The target is a bacterial nuclear transport factor 2 family protein.

Target sequence: MDPSNQGVKPKLDGLITEFFRAVSFETGGVPPYETIRDLFIERALLIKNVGTTPEISSVDEFIRPREALVRSGTLARFHEAEVSESTLIFGNVAHRFSAYTKSGTSSGIAFEARGMITTQFINTPAGWKMSAMA

Starting nanobody, numbered sequentially along its chain: QVQLQESGGGLVQAGGSLRLSCAASGSNIEFNTVGWYRQAPGKQREFVAISGDETIKYAGSVKGRFTISRDNAKNTVYLQMNSLEPEDTAVYYCNVIVDVVNYWGQGTQVTVSA

Here is the predicted structure of the unmutated complex.
Amino acid sequence: MDPSNQGVKPKLDGLITEFFRAVSFETGGVPPYETIRDLFIERALLIKNVGTTPEISSVDEFIRPREALVRSGTLARFHEAEVSESTLIFGNVAHRFSAYTKSGTSSGIAFEARGMITTQFINTPAGWKMSAMA
Amino acid sequence: QVQLQESGGGLVQAGGSLRLSCAASGSNIEFNTVGWYRQAPGKQREFVAISGDETIKYAGSVKGRFTISRDNAKNTVYLQMNSLEPEDTAVYYCNVIVDVVNYWGQGTQVTVSA
């Protein structure tokens, strides 16, 4: 690990922690989805590639359907957390590969799932931000 | 889009067995919560079995007789139904939750005659 990268890892950890906190909520709560926008650059991509065709979203295209599900009561609880990660940093770019778990209640049905997320970060004049998450 | 297709229903005499299959397409369901539900005429859809991360649960009325299982290579969920009773007569539905969205099959009829 390049010694000049000291102090960068905690900032990247902070971005990921805040992302998972922002999407998670207990029954009766209101998740602060709007805070997610500050974690990403303006033109960032969120990609779901769990089927045969990638779903590519802007940050707003990710947030808006989730807000609607919470507002309607369809999504009544959600928890997503990182369980392990590997992070590589070089200069003003970084990559993270994360294992995560999620759980929640959708339309009255409790669910659990596991998966992997890859995240790209860039350092900007406003600090480190995510540029892609898939 | 996730699509689910149930099969394996039919007419069976009490005490018999059936195996229902639910083939998924459009998403790999290996690491997702899957389940079986059923609906008898004039009644609400009811829980039968669910398989989560490390948890398998059954409705009390089917425990010991029904077994949920998966074949991940075929992206398929099964419900093995043994010692069938007339009260098990219903349309059986497969369910999976991908991301935060429920997906349902169209159902397969199971009829258990006395």
């Amino acid at each position: 690990m390049d010694p000049s990268n000291q102090g960068v890892k905690p900032k990247l950890d902070g971005l990921i922690t805040e992302f998972f906190r922002a999407v998670s909520f207990e029954t009766g709560g209101v998740p602060p989805y709007e805070t997610i926008r500050d974690l990403f650059i303006e033109r960032a991509l969120l990609i779901k590639n769990v089927g045969t065709t990638p779903e590519i979203s802007s940050v707003d295209e990710f947030i808006r359907p989730r807000e609607a599900l919470v507002r309607s009561g369809t999504l009544a609880r959600f928890h997503e957390a990182e369980v392990s990660e590997s992070t590589l940093i070089f200069g003003n770019v970084a990559h993270r590969f994360s294992a995560y778990t999620k759980s929640g209640t959708s339309s009255g049905i409790a669910f659990e799932a596991r998966g992997m997320i890859t995240t790209q970060f860039i350092n900007t004049p406003a600090g480190w931000k995510m540029s892609a998450m898939a | 889009q996730v699509q689910l297709q149930e099969s394996g229903g039919g007419l069976v005499q009490a005490g018999g067995s059936l195996r229902l299959s639910c083939a998924a397409s459009g998403s790999n369901i290996e690491f997702n919560t899957v389940g079986w539900y059923r609906q008898a005429p004039g009644k609400q859809r009811e829980f039968v079995a669910i398989s989560g991360d490390e948890t398998i649960k059954y409705a009390g009325s089917v425990k010991g007789r029904f077994t949920i299982s998966r074949d991940n290579a075929k992206n398929t969920v099964y419900l093995q139904m043994n010692s069938l009773e007339p009260e098990d007569t219903a349309v059986y539905y497969c369910n999976v939750i991908v991301d935060v969205v429920n997906y349902w099959g169209q159902g397969t009829q199971v009829t258990v005659s006395a």

Every structure and binding outcome here is a computed prediction, and none comes from measurement.

## Design 1

What do Thr33Ile in CDR1 and Ile97Leu in CDR3 do to the starting nanobody?

Result: They are predicted to impair binding, so the starting nanobody remains the parent sequence. Binder Thr33 rests against target Phe111 and hydrogen-bonds to the backbone of target Glu112, whereas isoleucine meets target Ala113 instead. Leu97 keeps target Phe111 but loses Ile109. The binder shifts, perhaps because its pairing with this target strand is disturbed.

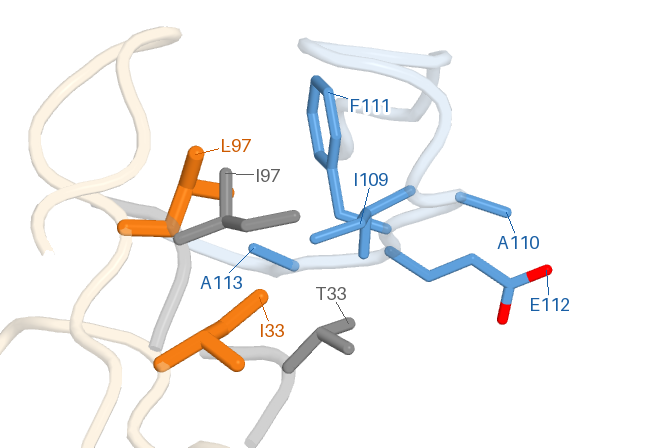
Thr33Ile and Ile97Leu beside target Ile109 to Ala113, with old side chains gray, new ones orange and target residues blue. Each close-up shows one of several predicted models, with close polar atoms joined by dashes; some don't hold up in repeat predictions, and the text doesn't count them.

## Design 2

How does the binder fare with Thr33Gly in CDR1 and Val100Tyr in CDR3?

Result: Predicted binding is impaired, and neither change is kept. Gly33 preserves the backbone bond to target Glu112 but has no side chain to lay against Phe111. Tyr100 reaches target Leu69 and hydrogen-bonds to Arg66, while binder Asp99 loses its salt bridge to target Lys102. The losses may outweigh the ring's gains.

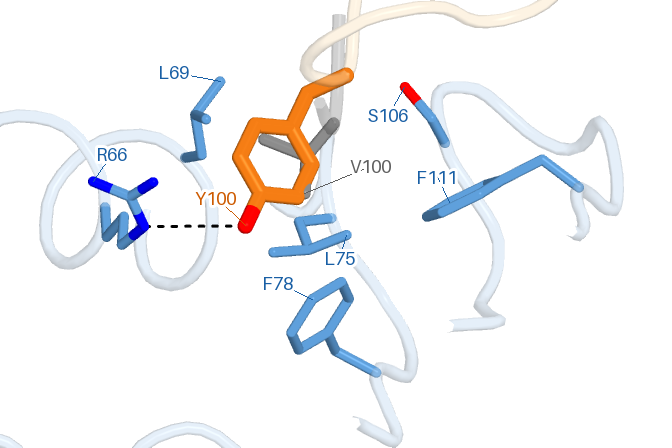
Val100Tyr among target Arg66, Leu69, Leu75, Phe78, Ser106 and Phe111.

## Design 3

What follows from Asn28Tyr in CDR1 together with Val98Asp in CDR3?

Result: The pair is predicted to improve binding and enters the parent sequence. Tyr28 trades a backbone hydrogen bond with target Val50 for packing against it. Binder Val98 only grazes that valine, but aspartate forms a salt bridge with target Lys48, taking over from binder Asp99. Either the nonpolar contact or the relocated charge pair could account for the gain.

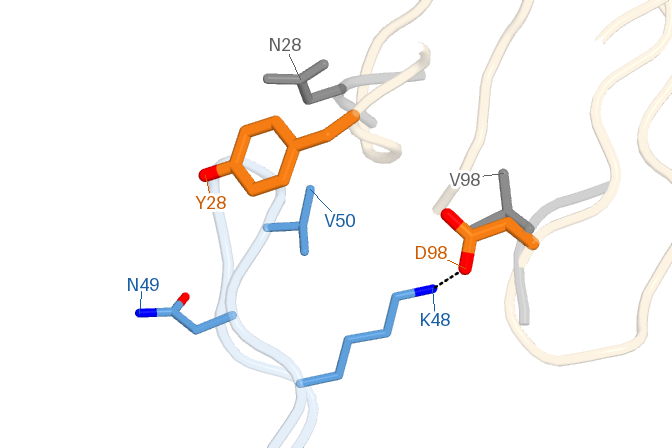
Asn28Tyr and Val98Asp with target Lys48, Asn49 and Val50.

## Design 4

Do the adjacent CDR3 changes Val101Tyr and Asn102Val help or hurt?

Result: They improve predicted binding, and both are carried forward. Where Val101 scarcely reaches the target, tyrosine lies against Pro65 and Leu69 of a target helix, a nonpolar surface that plausibly suits a ring. Val102 replaces hydrogen bonds to target Ser106 with close packing. The backbone of binder Gly26 also gains a hydrogen bond to target Lys48.

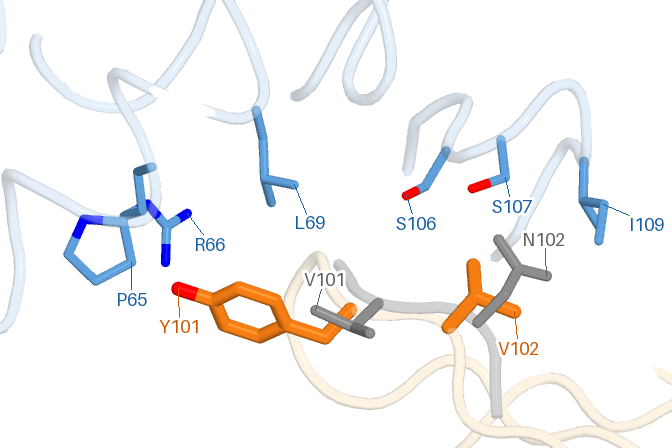
Val101Tyr and Asn102Val near target Pro65, Leu69 and Ser106.

## Design 5

What is the effect of Thr33Arg in CDR1 with Thr55Pro in CDR2?

Result: This design is predicted to impair binding greatly and is dropped. Arg33 still touches target Phe111 but bonds to the backbone of Ala110 instead of Glu112, and binder Phe31 loses target Arg114. Pro55 gives up only a faint contact with target Glu112. The long arginine may disrupt the fit along the strand, though proline could contribute.

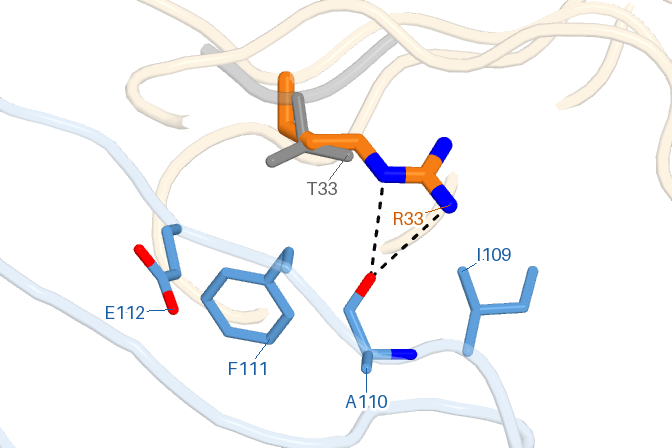
Thr33Arg alongside target Ile109, Ala110, Phe111 and Glu112.

## Design 6

How do Asp53Ser in CDR2 and Tyr101Gly in CDR3 affect binding?

Result: They are predicted to impair it, leaving the parent sequence unchanged. Ser53 hydrogen-bonds to target Glu112 but, being neutral, cannot keep the salt bridge to Arg114. Gly101 gives up the ring's contact with target Pro65 and Leu69, and binder Asp98 loses its bridge to target Lys48. Any of these losses could matter.

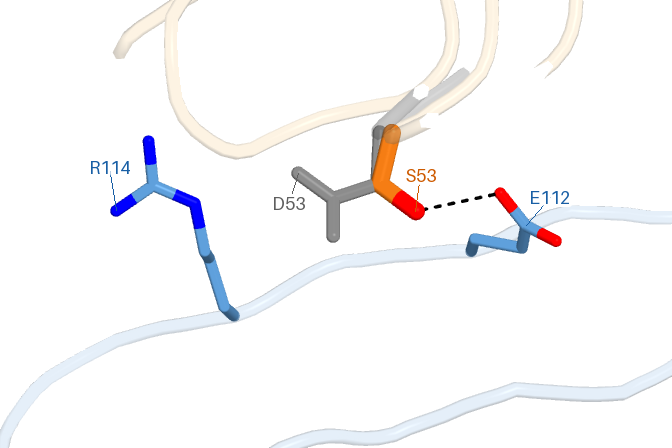
Asp53Ser with target Glu112 and Arg114.

## Design 7

What happens when Tyr28Asn and Asp98Val restore the starting residues at these positions?

Result: The reversal is predicted to impair binding, so Tyr28 and Asp98 stay. Asn28 and Val98 merely brush target Val50. Binder Asp99 resumes the salt bridge to target Lys48, while binder Gly26 loses its bond there. This agrees with design 3 but again does not separate the two changes.

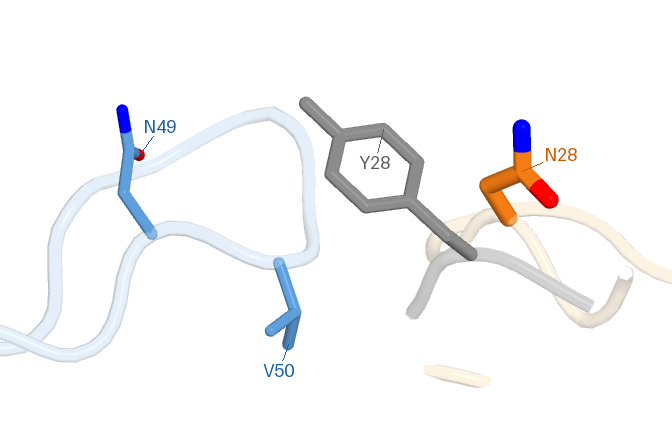
Tyr28Asn next to target Asn49 and Val50.

## Design 8

What comes of Phe31His in CDR1 and Val102Ile in CDR3?

Result: Modelled binding is impaired, and the parent sequence stands. His31 keeps phenylalanine's contacts with target Arg114 and adds a hydrogen bond, while Ile102 sits against target Ser106 as valine does. Binder Gly26 loses its bond to target Lys48, but otherwise the contacts offer little explanation.

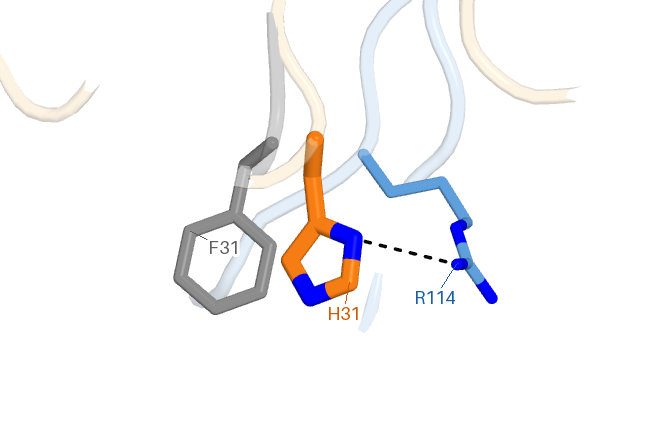
Phe31His beside target Arg114.

## Design 9

How does the binder respond to Gly26Tyr and Asn32Asp, both in CDR1?

Result: The changes are predicted to impair binding severely and are set aside. Tyr26 loses glycine's backbone bond to target Lys48 and finds no lasting contact. Asp32, replacing a loosely engaged asparagine, forms a salt bridge with target Lys102 and presses against Ala113. Since those gains look favorable, one inference is that the loop needs glycine's flexibility.

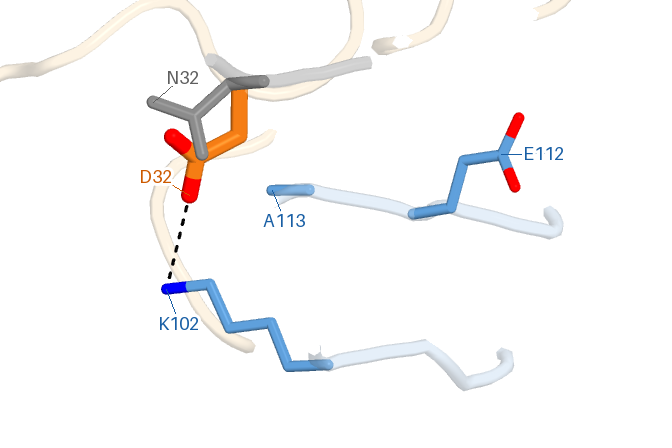
Asn32Asp with target Lys102, Glu112 and Ala113.

## Design 10

What do Phe31Tyr in CDR1 and Gly52Phe in CDR2 do together?

Result: They are predicted to improve binding, and both join the parent sequence. Tyr31 retains the backbone bond and packing with target Arg114. Gly52 hardly meets target Glu112, whereas phenylalanine spreads across Glu112, Ala113 and Arg114. This added surface may outweigh binder Asp53's lost backbone bond to target Glu112, although neither change is tested alone.

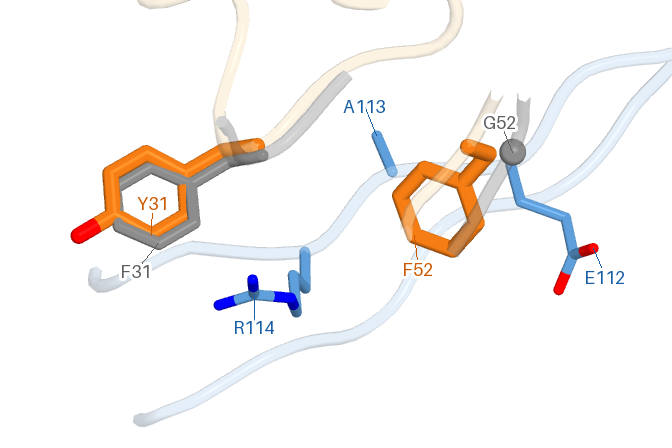
Phe31Tyr and Gly52Phe beside target Glu112, Ala113 and Arg114.

## Design 11

How do the conservative changes Tyr28Phe and Asp53Asn compare with the parent sequence?

Result: They greatly impair predicted binding and are not kept. Phe28 still lies against target Val50, but Asn53 has only a glancing contact with target Arg114 in place of a salt bridge. Loss of the negative charge seems the likelier cause, though a role for the tyrosine hydroxyl remains possible.

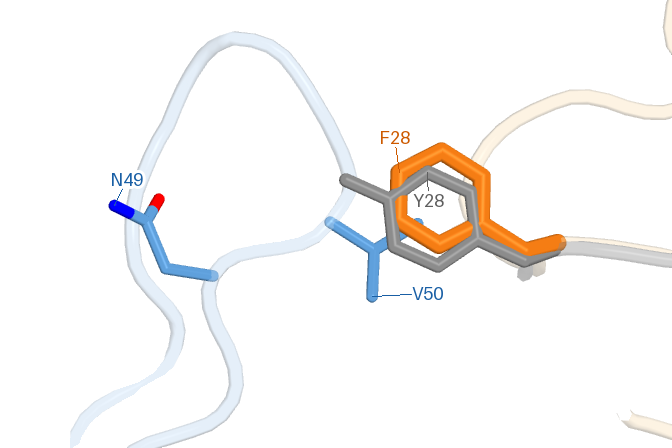
Tyr28Phe near target Asn49 and Val50.

## Design 12

What is the outcome of Gly26Asn and Asn32Arg in CDR1?

Result: Binding is predicted to be strongly impaired, so the parent sequence holds. Asn26 hydrogen-bonds to target Thr52 instead of Lys48. Arg32 moves from light contact with target Glu112 and Ala113 to a bond with the Arg114 backbone, and binder Val100 loses target Leu69. As in design 9, new polar contacts apparently cannot make up for replacing Gly26 and Asn32.

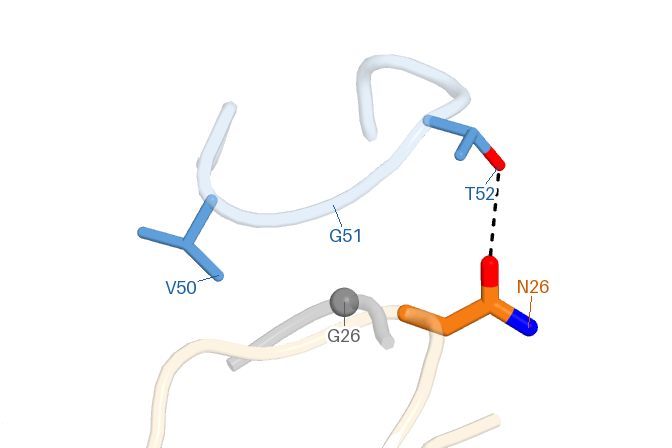
Gly26Asn with target Val50, Gly51 and Thr52.

## Design 13

Which way do the CDR1 changes Tyr31Glu and Thr33Val move binding?

Result: They are predicted to impair it sharply and are discarded. Despite its opposite charge, Glu31 makes no stable contact with target Arg114, tyrosine's partner. Val33 keeps target Phe111 but loses the hydrogen bonds to Glu112, and binder Phe52 slips off target Ala113 and Arg114. The hold on this strand appears to loosen.

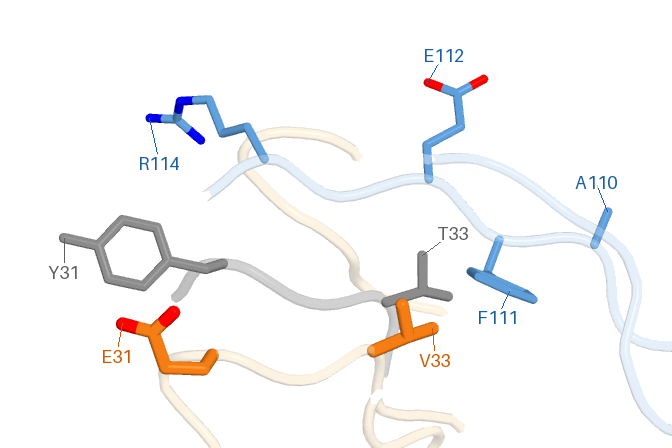
Tyr31Glu and Thr33Val along target Ala110, Phe111, Glu112 and Arg114.

## Design 14

What happens with Asp53Leu in CDR2 and Tyr101Ser in CDR3?

Result: The combination is predicted to impair binding greatly, and neither change is adopted. The nanobody docks differently, with Leu53 against target Met116 and no salt bridge to Arg114. Ser101 loses target Pro65 and Leu69. Removing anchors on both the strand and the helix may explain the rearrangement.

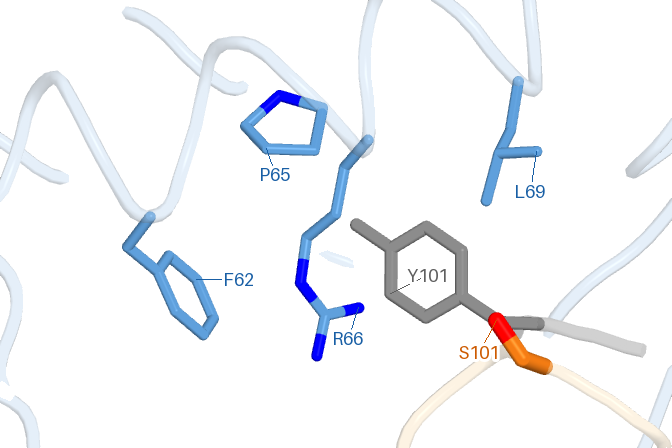
Tyr101Ser with target Phe62, Pro65, Arg66 and Leu69.

## Design 15

How does Tyr31Trp in CDR1 fare alongside Ile97Pro in CDR3?

Result: Predicted binding is heavily impaired, and the parent sequence is retained. Trp31 keeps target Arg114 and adds Gly115, while Pro97 still touches target Ile109 and Phe111. Elsewhere, binder Gly26, Tyr28 and Phe52 lose target Lys48, Val50 and Arg114, respectively. The bulkier ring or proline's constrained backbone may displace the loops.

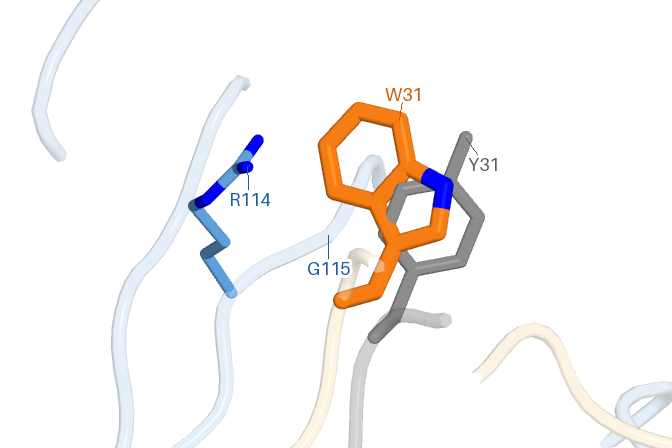
Tyr31Trp beside target Arg114 and Gly115.

## Design 16

What does Gly26Tyr do when paired with Tyr31His?

Result: The pair is predicted to impair binding severely and is left behind. Tyr26 skims target Gly51 and Thr52 without the bond to Lys48. His31 keeps its predecessor's hold on target Arg114 and adds a hydrogen bond, while binder Tyr101 loses target Pro65. Both changes also feature in earlier setbacks, so either could contribute.

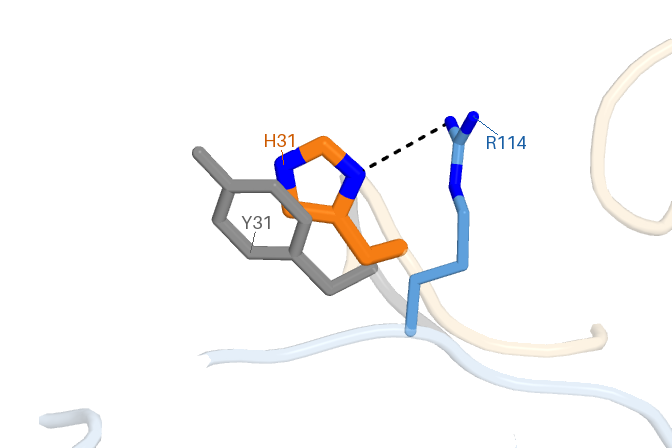
Tyr31His next to target Arg114.

## Design 17

What follows from Asp53Leu in CDR2 with Val102Tyr in CDR3?

Result: These changes are predicted to impair binding greatly and are not kept. In the parent sequence, Asp53 pairs with target Arg114 and Val102 rests against target Ser106. The variant cannot be placed reliably on the target, so its contacts are unknown, though leucine cannot form a salt bridge.

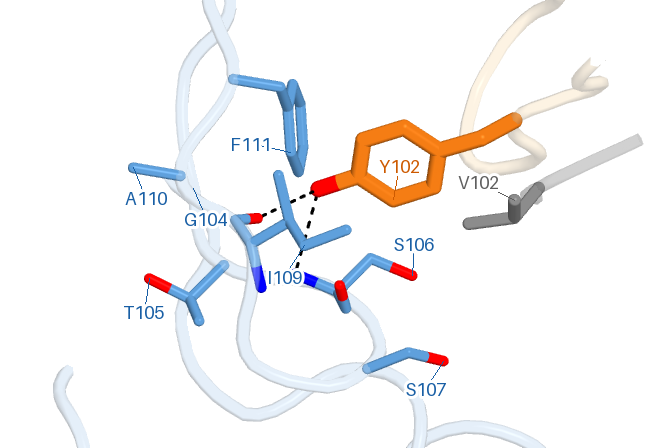
Val102Tyr with nearby target residues, including Ser106, Ser107 and Ile109.

## What the predictions favor

Design 10 is the best overall and is predicted to bind far better than the starting nanobody. It carries Asn28Tyr, Phe31Tyr, Gly52Phe, Val98Asp, Val101Tyr and Asn102Val.

Final sequence: QVQLQESGGGLVQAGGSLRLSCAASGSYIEYNTVGWYRQAPGKQREFVAISFDETIKYAGSVKGRFTISRDNAKNTVYLQMNSLEPEDTAVYYCNVIDDVYVYWGQGTQVTVSA

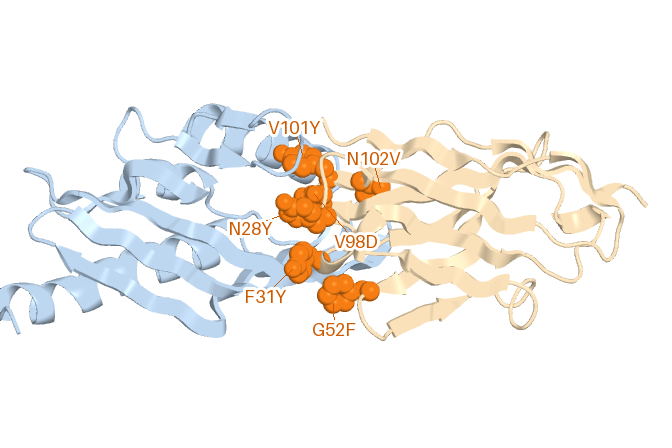
The whole final complex, with the target pale blue, the binder pale orange and side chains that differ from the start as orange spheres.

Because the changes come in pairs, preferences at single positions are inferences. Along the target strand from Ile109 to Arg114, the predictions favor backbone pairing through binder Tyr31 and Thr33, an aromatic ring at 52, and aspartate at 53 facing target Arg114. Nonpolar binder Ile97 and framework Trp104 cover target Ile109, with Ile97 also reaching target Phe111.

In CDR3, they favor acidic residues at 98, facing target Lys48, and at 99, facing target Arg66 and Lys102. Compact valines suit binder positions 100 and 102, and tyrosine at 101 covers target Pro65 and Leu69. In CDR1, they favor glycine at 26 near target Lys48 and a ring at 28 against target Val50.

The predictions argue against neutralizing binder Asp53, shrinking Tyr101, or replacing Gly26, Thr33 or Ile97, and against histidine, glutamate or tryptophan at 31. An added hydrogen bond or salt bridge does not reliably improve predicted binding when existing backbone contacts are lost along with it.